Side-chain substitutions in a minibinder against a bacterial outer membrane protein

The target was an outer membrane protein beta-barrel domain-containing protein from Gammaproteobacteria.

Target sequence: MRKSILSTLVLAGIVSAPAMATNVETFMGGGVGYQLDNFKDAAKMHSEDASYQIRGGVIVDNHHRLMATYGYKKDKFNIASDEVTTKAKHKQDLYLVSYDYLVPVTSNINIFAGASMGAAHNKLTAKISGESLKNSSTDFVWGGQLGAMVQLTDNISSDLTYRYLDQNYKTDDIRLKGTEQVVWSVDYKF

Starting binder sequence: DSPYEREAREKRLSELTGKHVFHVMFAYLLQEQGGDPDMLQRSLRYVKKYEDQIEAVLEEARQ

Backbone model:
Amino acid sequence: MRKSILSTLVLAGIVSAPAMATNVETFMGGGVGYQLDNFKDAAKMHSEDASYQIRGGVIVDNHHRLMATYGYKKDKFNIASDEVTTKAKHKQDLYLVSYDYLVPVTSNINIFAGASMGAAHNKLTAKISGESLKNSSTDFVWGGQLGAMVQLTDNISSDLTYRYLDQNYKTDDIRLKGTEQVVWSVDYKF
Amino acid sequence: DSPYEREAREKRLSELTGKHVFHVMFAYLLQEQGGDPDMLQRSLRYVKKYEDQIEAVLEEARQ
Repeated sequence: MRKSILSTLVLAGIVSAPAMATNVETFMGGGVGYQLDNFKDAAKMHSEDASYQIRGGVIVDNHHRLMATYGYKKDKFNIASDEVTTKAKHKQDLYLVSYDYLVPVTSNINIFAGASMGAAHNKLTAKISGESLKNSSTDFVWGGQLGAMVQLTDNISSDLTYRYLDQNYKTDDIRLKGTEQVVWSVDYKF
Repeated sequence: DSPYEREAREKRLSELTGKHVFHVMFAYLLQEQGGDPDMLQRSLRYVKKYEDQIEAVLEEARQ
């Protein structure tokens, strides 16, 4: 009984505290970066693709960043050999929600680490015998990130983020292990 | 064709297309990064294999 009463009072206090003293900063921003898709067992090949991201979220009490991100990349692949001339396209829409814990290292620099989860929608397109052929899939992704943030002005910050996302795709004897991103972003605080 | 037969064909084409594009991407990377020639040749055989299977499905739809 006493534990339940105490827990209720603590929970009520926690819910009340943000309304009285919580600092909440809202931001929106965008970034550019590179995505590295790693292949296992097939020669440790990787792809490097430019990606573009927009994001928005909140920073609570200068330590907790909650963020939603939309990312986009498009690549084209052309191969030509004796018998095969093939053109293919890959589009990816990436939808992430993220939590980062921010640690101040100077008055205007934070380092951070956190986690993300979301979905990747992949569209693969090829043209064969005059026909346009498509494959699409939506896959759950999850992972973590770390990076550094610099407050450039009262309203503008920039960060550099390294993110690892787990994804598994295998066909025949080729396996995609996971995805790494390096993203440079600029955020505006309202 | 019935709606069910059309849907089954479209699913098969979609699956083959995904595999085809994946091998095209892998072959491209092997060429770009100077990868193992034996792996490149194998990857190109998969590209051709899936192209032939896609063409076979498309030909079936025309009959």

All structures and outcomes described here were predicted by computation, and none was measured.

The first variant carried L29E in the binder's first helix, where leucine had rested against target F39, H46 and S47. It ranked higher than the starting design and became the parent. Glutamate touched target M45 instead, while binder M25 gained contacts with target M45 and H90. These shifts offered no clear explanation for the gain.

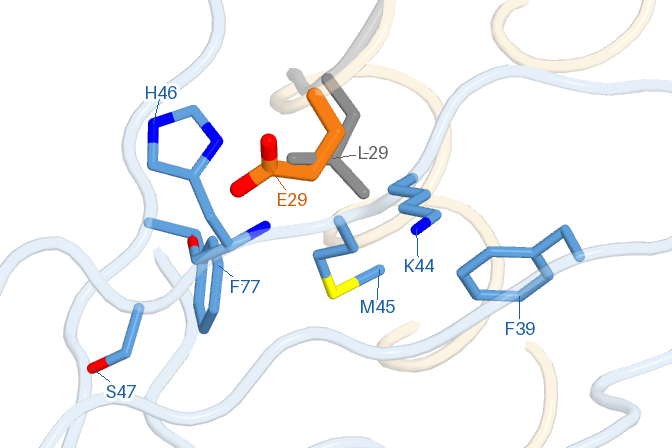
L29E near target F39, M45, H46 and S47, with the old side chain gray, the new one orange and target residues blue. The close-ups each come from a single predicted structure, whose polar contacts are dashed; some don't hold up in repeat predictions, and the text doesn't count them.

Next, G18S and E29R were made together in the first helix. Glycine had grazed target L124 and N135, and glutamate had touched target M45. Predicted affinity increased, and this variant became the parent. Serine lay against target N135 and hydrogen-bonded to Y169, while arginine formed salt bridges with target D37, E48 and D75. Its long, positive side chain plausibly suited this acidic cluster, although the two contributions were not separated.

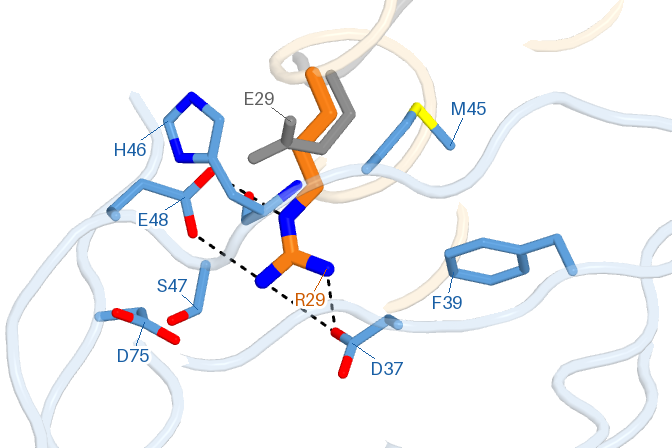
E29R with target D37, M45, E48 and D75.

R29N replaced the arginine that bridged those target carboxylates. Computed binding went down. Asparagine contacted only target M45, and was probably a poorer partner for the cluster because it is short and uncharged.

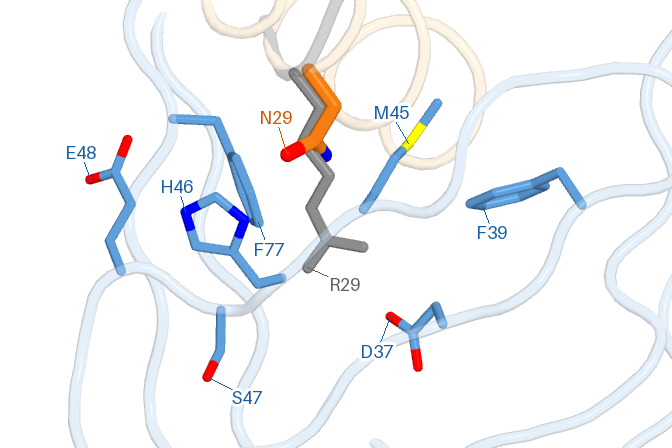
R29N beside target D37, M45 and E48.

H23L and A27I changed a first-helix histidine that hydrogen-bonded to target D172 and touched I174, and an alanine that scarcely reached target I79. The variant ranked far lower. Leucine retained only the target I174 contact, isoleucine settled against target I79, and binder R29 lost its salt bridge to target D37. The missing polar interactions or crowding by isoleucine could have been responsible, but neither substitution was tested alone.

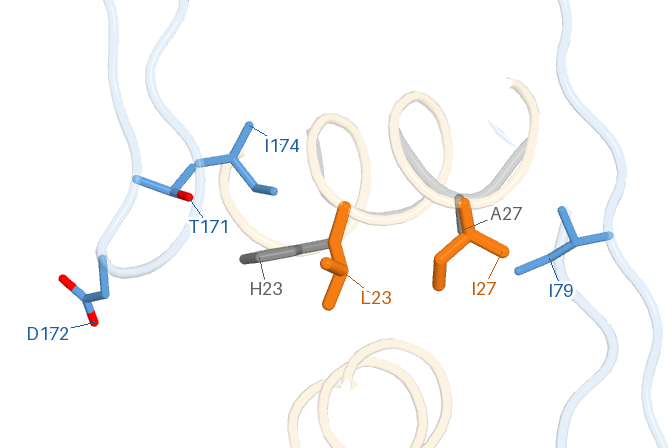
H23L and A27I with target I79, D172 and I174.

R29S put a small hydroxyl side chain in place of the arginine paired with target D37, E48 and D75. This variant was predicted to bind more weakly. Serine, like asparagine, reached only target M45, suggesting that polarity alone could not replace arginine's length and charge.

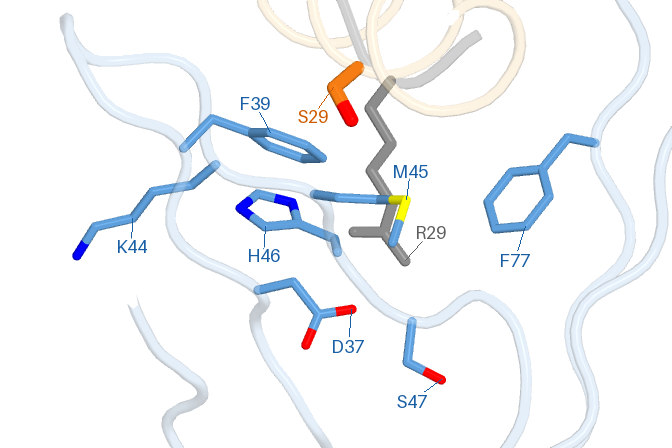
R29S near target D37, F39 and M45.

Y28H and V47A altered one residue in each helix. Tyrosine had lain against target E48, F77, N78 and I79, and valine against target V84. The ranking was essentially unchanged, and the parent was kept. Histidine lost target I79 but hydrogen-bonded to the backbone of N78, while alanine only grazed target V84. The new bond may have offset the reduced packing.

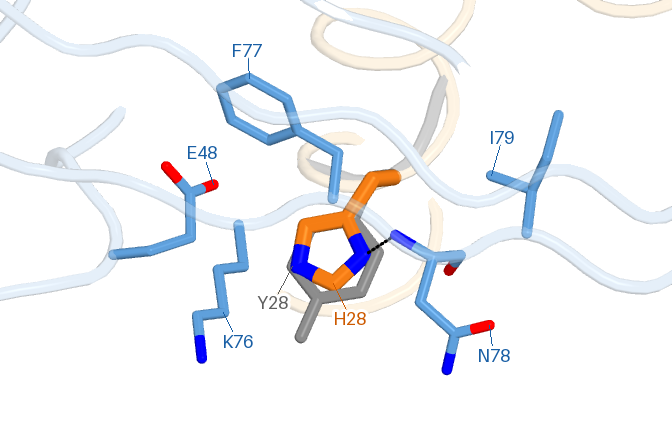
Y28H with target E48, F77, N78 and I79.

F26Y was combined with Q33N in the first helix. Phenylalanine had nestled among target F39, A42, M45 and I174; glutamine had touched target M45 and H46 and hydrogen-bonded to the latter's backbone. The result was a predicted loss. Tyrosine gave up target A42, and asparagine kept only target M45. The shorter amide probably could not reach the backbone, though adding a hydroxyl to a nonpolar patch may also have mattered.

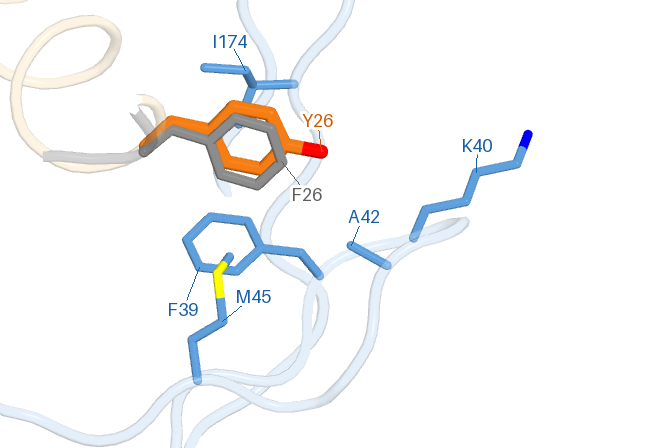
F26Y among target F39, A42, M45 and I174.

In the second helix, E55D shortened a side chain that hydrogen-bonded to target S129. Predicted affinity stayed about level, and the substitution was not retained. Aspartate made the same bond, so either length appeared sufficient.

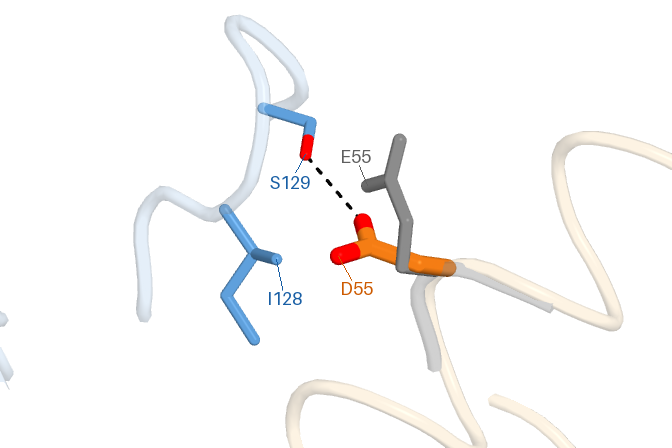
E55D beside target I128 and S129.

H20Y and E51V replaced a first-helix histidine resting on target I128 and a second-helix glutamate that skimmed target V84, T85, T86 and I128. The variant ranked alongside the parent without displacing it. Tyrosine contacted target A126 and I128, and valine target V84 and I128. Extra packing on these strands apparently added little.

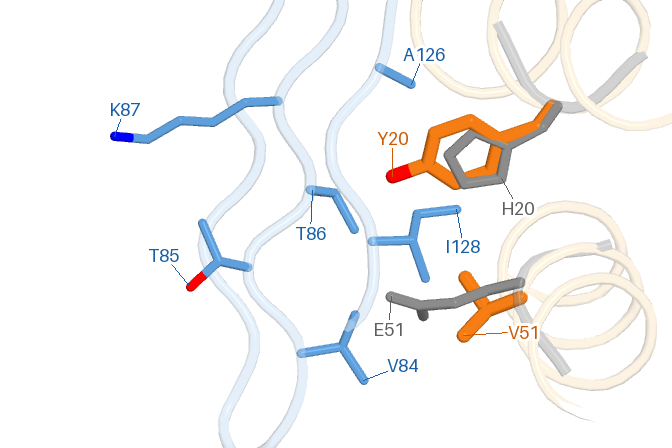
H20Y and E51V with target V84, A126 and I128.

E15I and E51S removed two peripheral glutamates, the first lightly touching target N135 and the second target V84, T85, T86 and I128. Computed binding hardly moved, and neither substitution was kept. Isoleucine grazed target N135 and serine target I128, suggesting that the interface depended little on these charges.

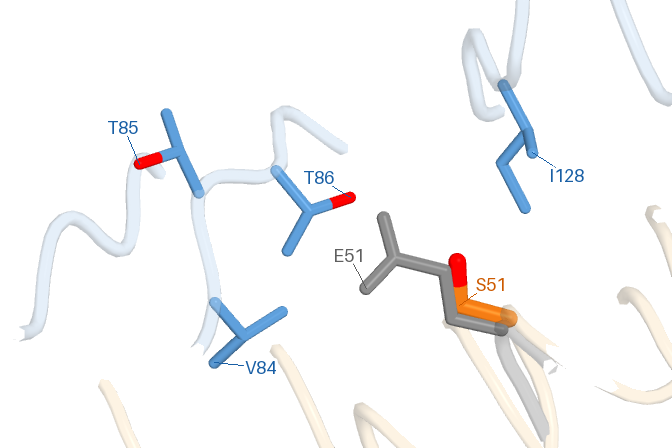
E51S near target V84, T86 and I128.

S14A was paired with Q33N. In the first helix, serine had hydrogen-bonded to target N135 through both side chain and backbone, and glutamine to the backbone of target H46. Predicted affinity decreased. Alanine kept its backbone bond but lacked the hydroxyl, asparagine again lost target H46, and binder S18 lost its bond to target Y169 while gaining one to N135. A second decline with Q33N suggested that glutamine's reach mattered, without isolating it.

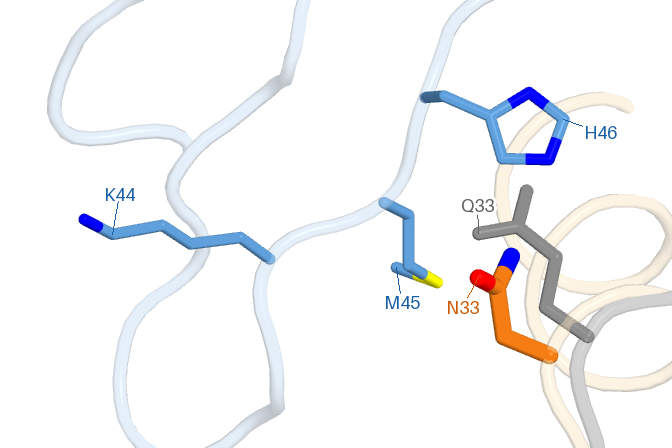
Q33N with target K44, M45 and H46.

S18K and R29L replaced the serine bonded to target Y169 and the arginine at the target's acidic cluster. This combination ranked lower. Lysine lay along target L124, N135, Y169 and T171 and bonded to the backbone of K170, while leucine contacted target F39, M45, H46 and S47. These contacts seemingly failed to repay the loss of the salt bridges and of the bond from binder H23 to target D172.

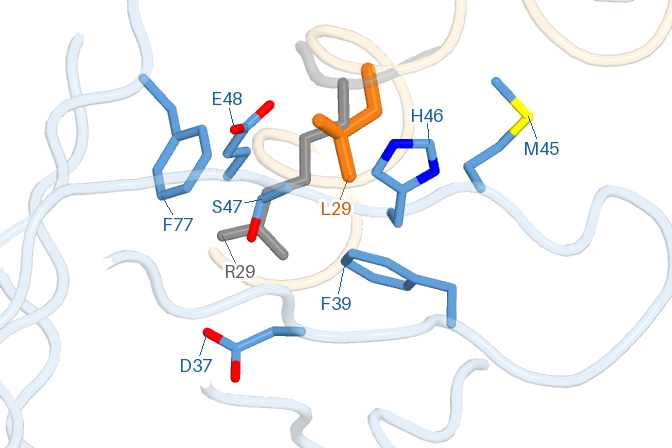
R29L near target D37, F39, M45 and E48.

K48R exchanged a second-helix lysine lying against target V84 for another basic residue. There was no appreciable predicted gain or loss, so lysine stayed. Arginine made only glancing contact with target V84, implying that this packing contributed little.

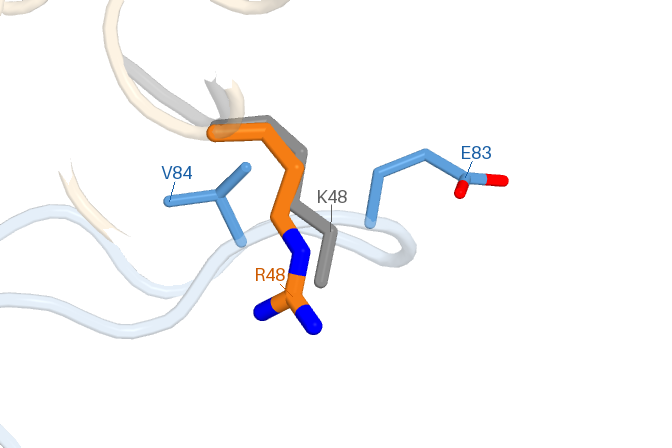
K48R beside target E83 and V84.

V24A trimmed a first-helix valine seated against target I79, T86 and A88. The variant ranked about equally and was not carried forward. Alanine scarcely reached those residues, but binder H20 gained a hydrogen bond to target T86 and binder V21 met target F77, which may have compensated.

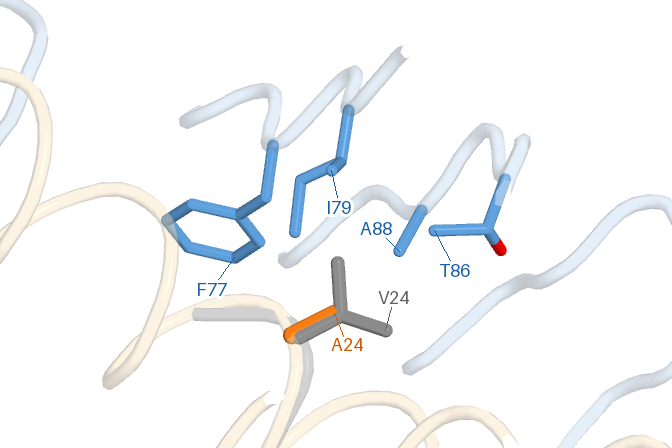
V24A with target F77, I79, T86 and A88.

K19R and K48Q changed a first-helix lysine grazing target Y169 and T171 and the second-helix lysine on target V84. Predicted affinity was much the same, and the parent remained. Arginine stayed just as peripheral, and glutamine merely brushed target E83 and V84. Neither lysine appeared essential.

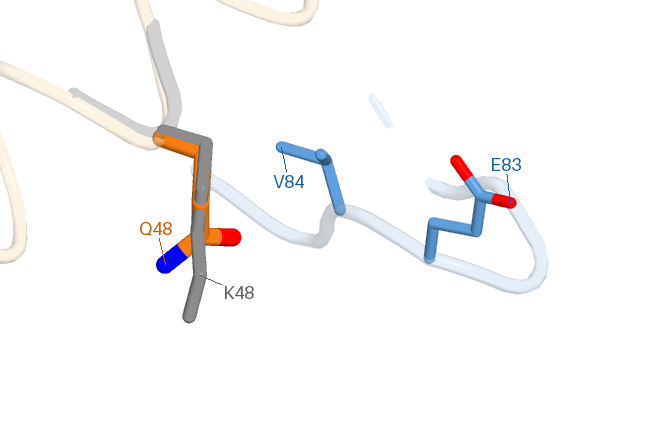
K48Q near target E83 and V84.

S18G and R29Y removed the hydroxyl bonded to target Y169 and the charge paired with target D37, E48 and D75. Computed binding went down. Glycine made little contact, while tyrosine rested on target M45, H46, S47 and F77. Aromatic packing apparently did not make up for the polar interactions lost at the two positions.

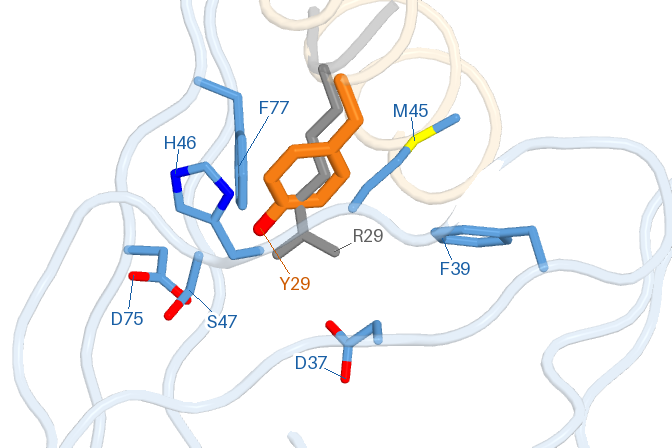
R29Y among target M45, H46, S47 and F77.

Q33K and Y46F replaced the glutamine bonded to the backbone of target H46 and a second-helix tyrosine touching target D172. The variant was predicted to bind more weakly. Lysine bonded to the backbone of target K44 instead, phenylalanine still touched target D172, and binder R29 packed less closely against target E48. The shifted loop contact was a plausible cause, though the missing tyrosine hydroxyl could not be excluded.

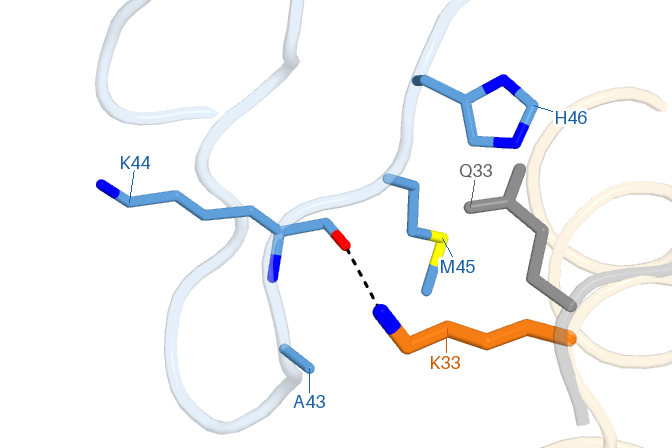
Q33K with target K44, M45 and H46.

R42Y removed a second-helix arginine that formed a salt bridge with target D173. The ranking held roughly steady, and the parent was retained. Tyrosine hydrogen-bonded to the backbone of target D172 and touched D172 and I174, perhaps an even exchange for the salt bridge.

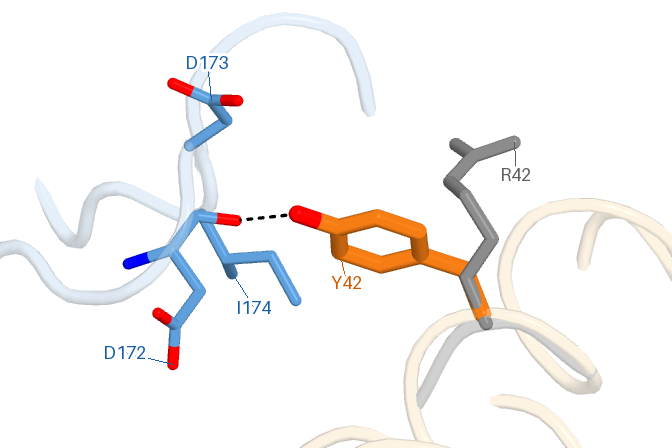
R42Y beside target D172, D173 and I174.

The best design overall was the second variant, which differed from the start by G18S and L29R. It ranked far higher than the starting design, and its interface was predicted with confidence.

Final binder sequence: DSPYEREAREKRLSELTSKHVFHVMFAYRLQEQGGDPDMLQRSLRYVKKYEDQIEAVLEEARQ

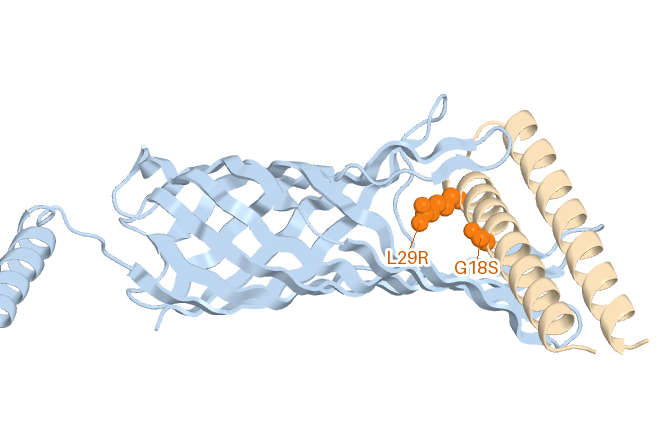
The final complex, with the target pale blue, the binder pale orange and the side chains from G18S and L29R as orange spheres.

The predictions favored a binder whose first helix combined a nonpolar face with well-placed polar groups. Binder V21, F22, M25 and F26 covered hydrophobic target residues including F39, F77, L124 and I174, although their individual contributions were not tested. The clearest preference was for arginine at binder position 29, facing target D37, E48 and D75. Evidence from paired substitutions also favored serine at 18 for target Y169, histidine at 23 for target D172 together with a small residue at 27, and glutamine at 33 for the backbone of target H46.

Binder positions 15, 19, 20, 24, 28, 42, 47, 48, 51 and 55 tolerated the substitutions tried, whereas changes to binder S14, F26 and Y46 appeared only in lower-ranking pairs. The predictions argued against neutral replacements for arginine at 29, against asparagine or lysine at 33, and most strongly against leucine at 23 combined with isoleucine at 27.